Scientist: The target is a DUF968 domain-containing protein, with this sequence: MSTAAEKRYMAQVAALGCAICRRLGLGVTPAQVHHPRADAGMGQRASDFDTIPLCPYHHTGDGGFHALGPVRFAAEYGVTERELTEQTRRDVEQANTDARLW

The starting nanobody, numbered sequentially along its chain, is: EVQLVESGGGVVQPGGSLRLSCAASGFAFSRAALYWYRQAAGIERELIASINANGYTLYVDSVKGRFTISRDNSENTMYLQMNSLRAEDTGLYYCAALIKLPNNQHPKYWGQGTLVTVSS

Computed backbone of the complex, before any changes:
């Protein structure tokens, strides 16, 4: 089960809004937390610290990761799961930095 | 009613150029992500270029440097300038638009396609 730190991280990820909608210029769209599949073994999922925010359409919908798979998703949006994980971590860190500043 | 109407297709020799247009109506064009796809005979439709609502563009490697996607929000029209055309560029070219509705649903709409034939 997720630790308190992992749960806080995933809440911050969801709060960012859909990573793909933001990249497309469609505004902030409520997001679900997606565990990347690229580095996960069979029957396993990625760390909670590797999660990325995707709205229902870009998560499980027709234009989403589960429908397209990793190759078509990257081709469609110009970004891989790994790149989105890295961007999400930077965005969460930036939000934490902003919260610490007066 | 949402409509996307492509035009500008035709027959051109290798090395030639064509400019495709996609005239749109029935939605907030400036807030849509826009796409060009192509479909050669016997092959699945493939994405070739996109331009998001902020004007950021993406191209697949096979067309990068030869094709330019653009949008004119004042005319509700998207364009595809195709230069240095090759025989493998032959196919039916579709425009598509991904729209976000106020309820956060994302309908995707398609045009009927315009035929581009590159032959000597």

All structures and binding effects discussed here are computed, not measured.

What happens with Y56R, in the binder's CDR2?

Colleague: That swap is predicted to be harmful. Tyr56 has no steady contact with the target, yet with arginine there the nanobody has no reliable modelled position on it. The contacts don't explain the loss. The starting sequence remains the template, the best design so far and the one each swap is made on.

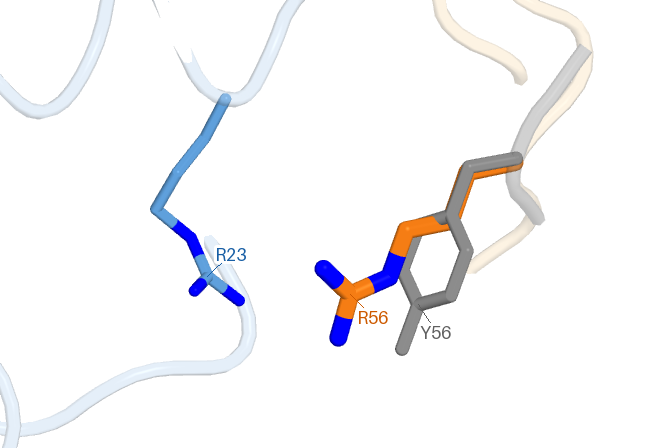
Y56R is shown with target Arg23, with the old side chain in gray, the new one in orange and the target in blue. Dashes in these pictures mark polar contacts in a single prediction; a bond that most other predictions lack is treated as absent in the text.

Scientist: What about A53G, in the same loop?

Colleague: It is predicted to be very harmful. Binder Ala53 makes a backbone-to-backbone hydrogen bond with target Leu24 and rests against Gly25. With glycine, no convincing complex emerges. Glycine could make the same bond, so the cost may come from losing the methyl group and loosening the backbone.

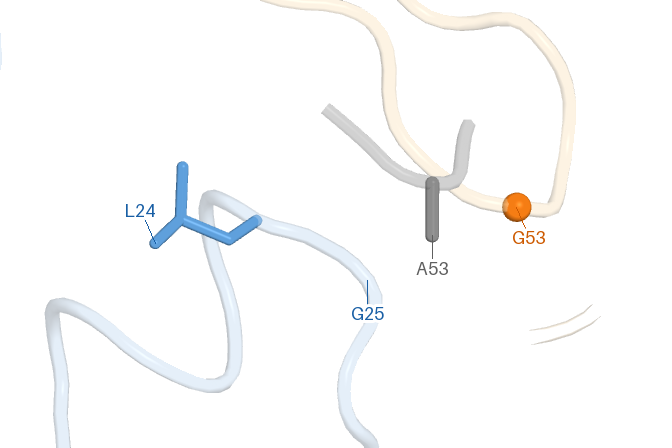
The A53G swap appears with target Leu24 and Gly25.

Scientist: How does A32L fare in CDR1?

Colleague: This too is predicted to be strongly harmful. Ala32 makes no consistent contact with the target, and the leucine design can't be placed with confidence, so the cause is unclear.

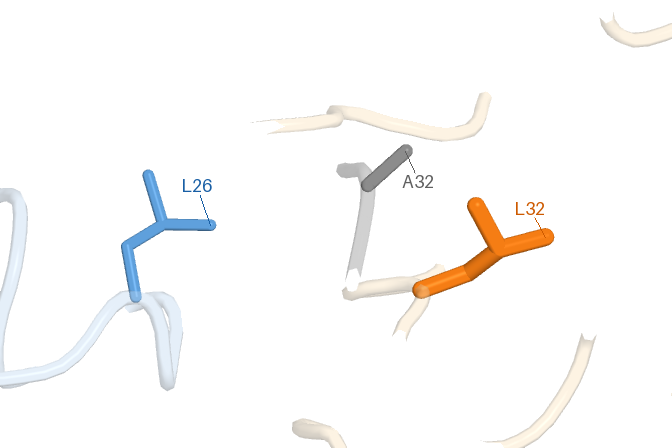
A32L is drawn with target Leu26.

Scientist: And N52T, back in CDR2?

Colleague: The prediction is that it's very harmful. Binder Asn52 hydrogen-bonds to the backbone of target Arg23 and lies against Leu24, while threonine leaves the binding arrangement uncertain. Threonine is also small and polar, but it branches right beside the backbone, which may be a poor shape for this spot.

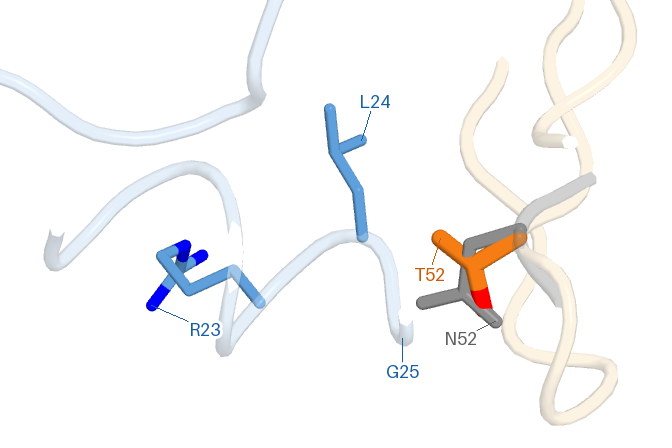
N52T is laid onto the template's pose, with target Arg23, Leu24 and Gly25.

Scientist: What does K108Y do in CDR3?

Colleague: It is predicted to be harmful by a wide margin. Binder Lys108 forms a salt bridge with Glu76, on a target helix. Tyrosine has no positive charge to offer that carboxylate, and the design finds no dependable fit. That suggests the charge pair helps hold the nanobody in place.

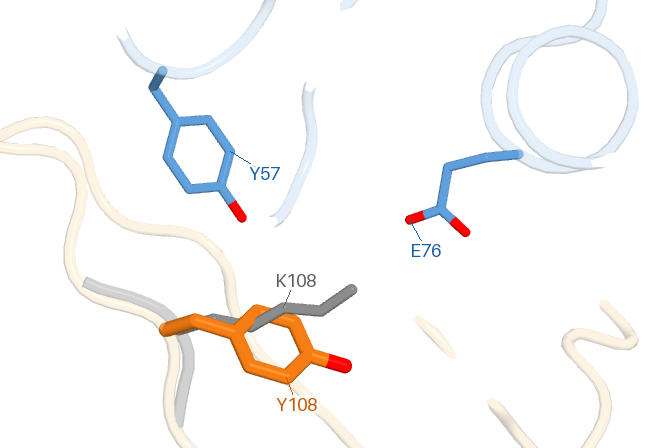
K108Y is overlaid on the template's pose, with target Tyr57 and Glu76.

Scientist: Suppose the tyrosine goes into CDR2, as N52Y?

Colleague: That is also predicted to be very harmful. Where asparagine reaches the target's Arg23 backbone and Leu24, tyrosine gives no trustworthy complex to inspect. A large ring plausibly needs more room than there is so close to the target's main chain.

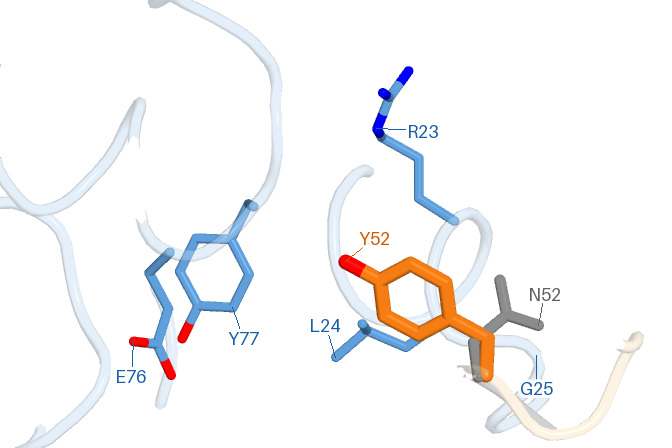
N52Y is superimposed on the template's pose, with target Arg23, Leu24, Gly25, Glu76 and Tyr77.

Scientist: What about N54S, two residues along?

Colleague: Serine there is predicted to be severely harmful. Binder Asn54 only grazes target Arg22, Leu24 and Gly25, but the serine design has no clear way of sitting on the target. Such light contacts don't account for so large an effect. Asparagine often supports tight turns, so it might be shaping CDR2.

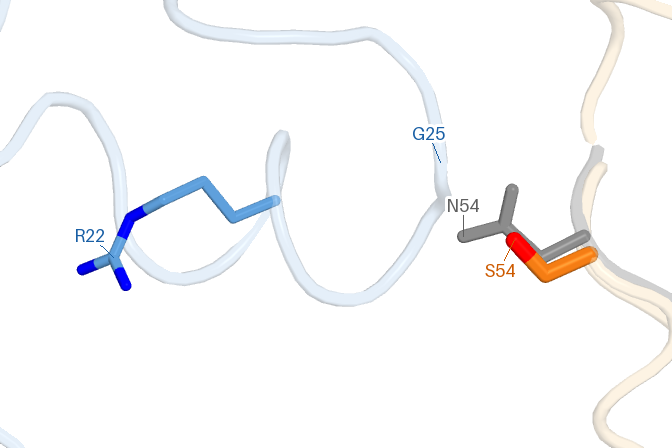
The N54S swap is shown with target Arg22 and Gly25.

Scientist: How does P107K turn out in CDR3?

Colleague: It is predicted to be helpful, and this design becomes the template. Neither proline nor lysine keeps a contact with the target, so there is no direct explanation. Removing proline's ring may free the backbone between binder His106 and Lys108, both of which do touch the target.

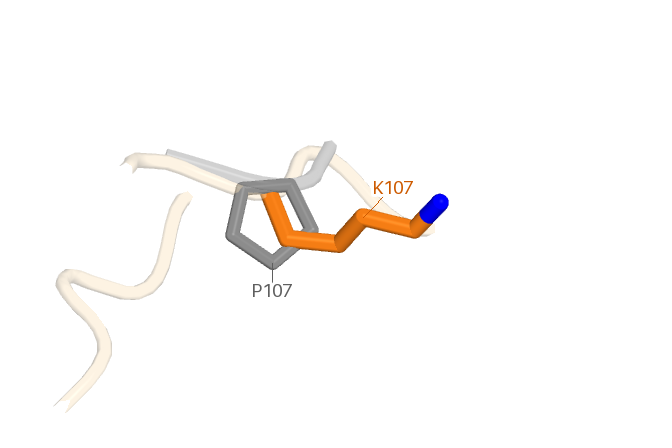
P107K is shown in close-up, with no target residue near enough to draw.

Scientist: With Lys107 in place, what does A32M do in CDR1?

Colleague: It is predicted to be harmless, with no real gain, so the template keeps alanine. In this template Ala32 just brushes target Leu26. Methionine makes no lasting contact, though binder Lys100 picks up packing against Leu26. Since a long side chain is tolerated, size alone is a doubtful explanation for the leucine result, although that swap is made on a different template.

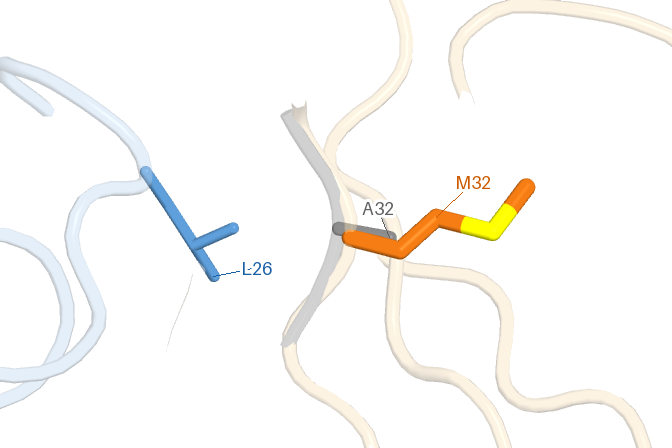
A32M appears with target Leu26.

Scientist: And L98I, near the start of CDR3?

Colleague: That one is predicted to be harmful. Binder Leu98 nestles against both Leu26 and Tyr57 of the target, whereas isoleucine keeps only Tyr57. The two side chains are the same size, so moving the branch toward the backbone seems to spoil the fit to this hydrophobic patch.

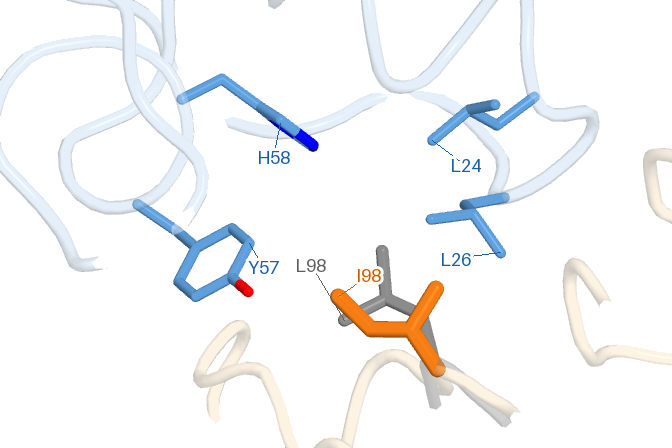
L98I is drawn with target Leu24, Leu26, Tyr57 and His58.

Scientist: What comes of A53M in CDR2?

Colleague: Methionine is predicted to be very harmful here. It still touches target Gly25 and also reaches Leu26, but alanine's backbone hydrogen bond to Leu24 is gone. The longer side chain may hold the two backbones apart. Taken with the glycine design, this suggests that the position needs a side chain, but a very small one.

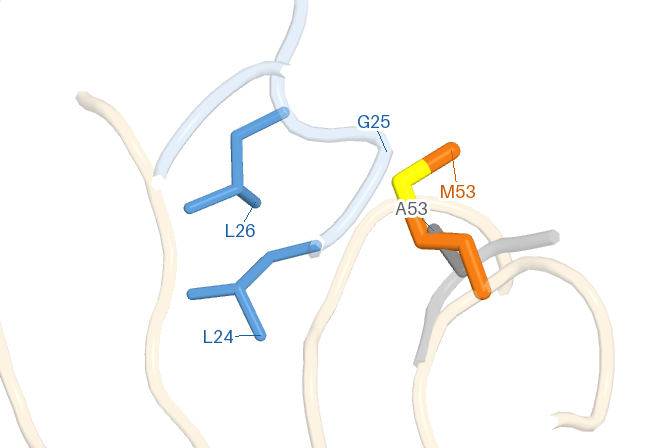
The A53M swap is shown with target Leu24, Gly25 and Leu26.

Scientist: How about K100N, in CDR3?

Colleague: It is predicted to be highly harmful. Binder Lys100 hydrogen-bonds to the backbone of target Leu26 and Val28, and it both hydrogen-bonds to Thr29 and leans against it. With asparagine, the modelled complex becomes unreliable. Lysine carries its amino group on a long, flexible chain and can donate bonds to several oxygens of a loop at once. Asparagine is probably too short to do that job.

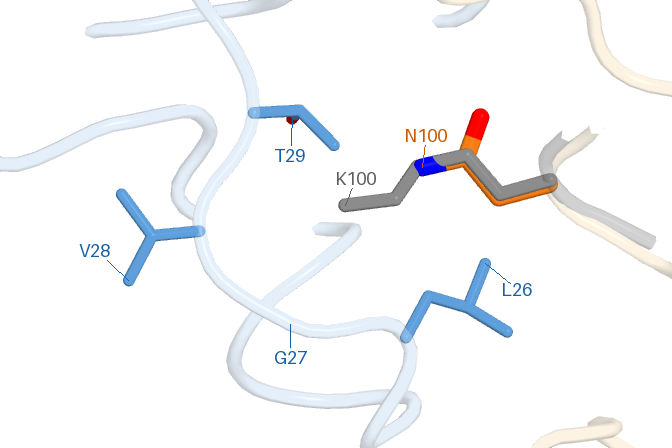
K100N appears with target Leu26, Gly27, Val28 and Thr29.

Scientist: What is the effect of H106L, further along that loop?

Colleague: The swap is predicted to be helpful, and Leu106 joins Lys107 in the template. Histidine and leucine both sit against target Cys21 and Tyr57. With the partners unchanged, the likely reason is that a fully nonpolar side chain better suits a surface of sulfur and aromatic ring. The gain comes even though binder Asn104 loses its contact with target Thr29.

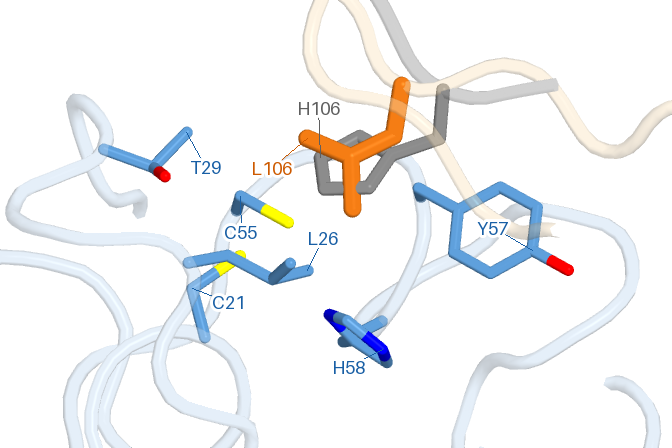
H106L is shown with target Cys21, Leu26, Thr29, Cys55, Tyr57 and His58.

Scientist: On that template, what does N52E do in CDR2?

Colleague: Glutamate is predicted to be harmful. It keeps asparagine's contact with target Leu24 but loses the hydrogen bond to the Arg23 backbone. It also brings a negative charge and one more carbon of length, and this design alone can't separate those effects.

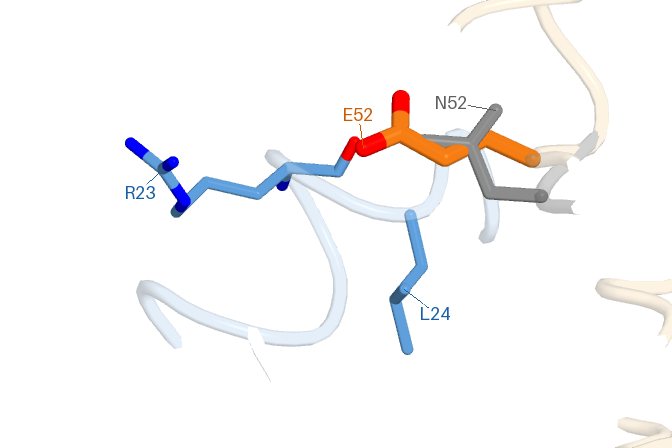
The N52E swap is drawn with target Arg23 and Leu24.

Scientist: And L98F, in CDR3?

Colleague: That design's swap is predicted to be harmful as well. Phenylalanine retains leucine's contacts with target Leu26 and Tyr57 and adds Leu24 and His58, so touching more of the target doesn't ensure a better fit. The rigid ring may crowd the patch. Along with the isoleucine result, it points to a preference for leucine's particular shape.

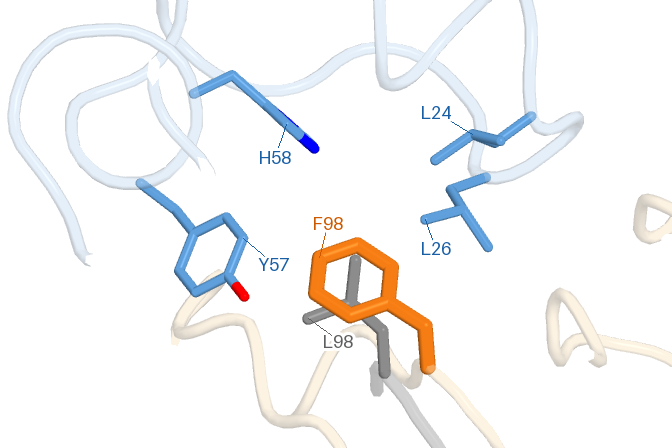
L98F appears with target Leu24, Leu26, Tyr57 and His58.

Scientist: What about Q105R, also in CDR3?

Colleague: It is predicted to be harmless, leaving the design about level with the template, which keeps glutamine. Neither side chain engages the target in a sustained way, which fits the lack of change.

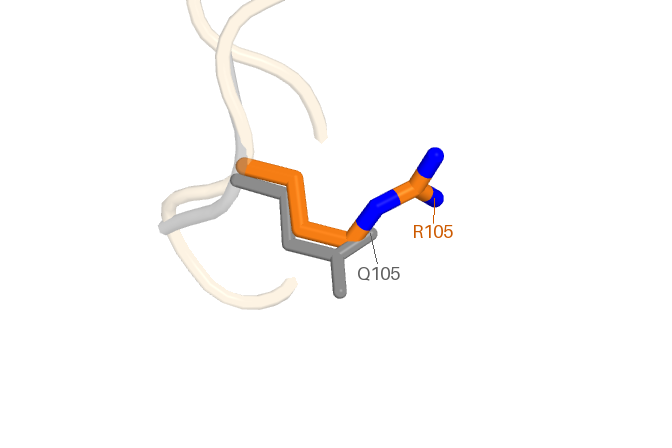
Q105R is shown in close-up, with no target residue within drawing range.

Scientist: How does N52D fare in CDR2?

Colleague: Aspartate is predicted to be helpful, and it goes into the template. Binder Asp52 stays against target Leu24 but gives up asparagine's hydrogen bond to the Arg23 backbone, so that bond appears dispensable. Aspartate nearly matches asparagine in shape, while threonine branches earlier, glutamate is longer and tyrosine is far bulkier. Shape therefore seems to come first. A negative charge near target Arg23 might supply the gain, but no salt bridge is modelled, and the contacts leave the question open.

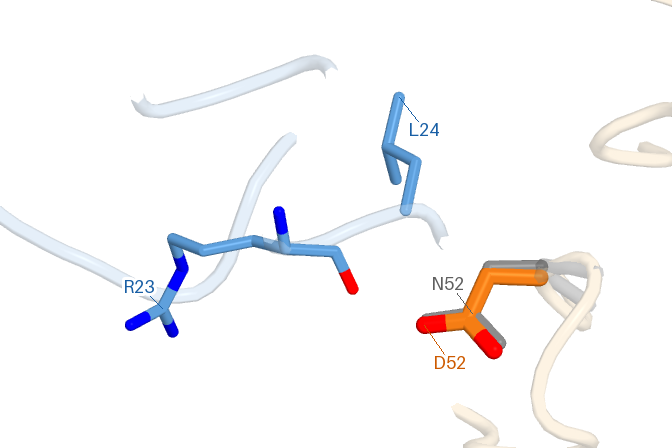
The N52D swap is shown with target Arg23 and Leu24.

Scientist: Which design is best overall?

Colleague: The one carrying N52D, H106L and P107K. It is predicted to be far better than the starting nanobody, with moderate confidence in its modelled interface. Its sequence is: EVQLVESGGGVVQPGGSLRLSCAASGFAFSRAALYWYRQAAGIERELIASIDANGYTLYVDSVKGRFTISRDNSENTMYLQMNSLRAEDTGLYYCAALIKLPNNQLKKYWGQGTLVTVSS

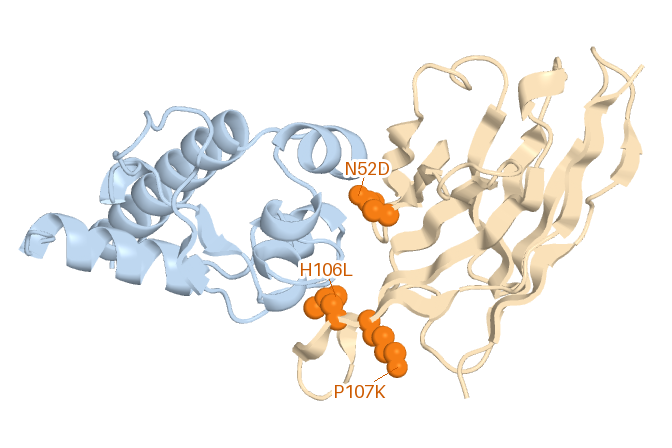
The whole final complex is shown with the target in pale blue, the binder in pale orange and the side chains changed by N52D, H106L and P107K as orange spheres.

Scientist: So what does this target want from a binder?

Colleague: The predictions favor a binder that grips the target's backbone from Leu24 through the following loop. That takes a very small side chain at binder Ala53, whose backbone pairs with target Leu24, and a long hydrogen-bond donor at Lys100, which reaches target Leu26, Val28 and Thr29. At binder position 52 they favor a short side chain shaped like asparagine against target Leu24, with aspartate the best of those tried.

For the hydrophobic surface formed by target Cys21, Leu26 and Tyr57, they favor leucine at binder positions 98 and 106. They also favor a positive charge at 108, facing target Glu76. Binder Leu47, Leu58 and Asn104 round out the modelled interface, against target Glu76, the Tyr77 and Gly78 pair, and Pro30 respectively, though no swap tests them.

The swaps predicted to weaken binding are glycine or methionine at 53, threonine or longer side chains at 52, isoleucine or phenylalanine at 98, and the uncharged replacements tried for Lys100 and Lys108. Binder positions with little or no contact deserve care too: the predictions favor keeping Asn54 and Tyr56, avoiding leucine at 32, and choosing lysine over proline at 107.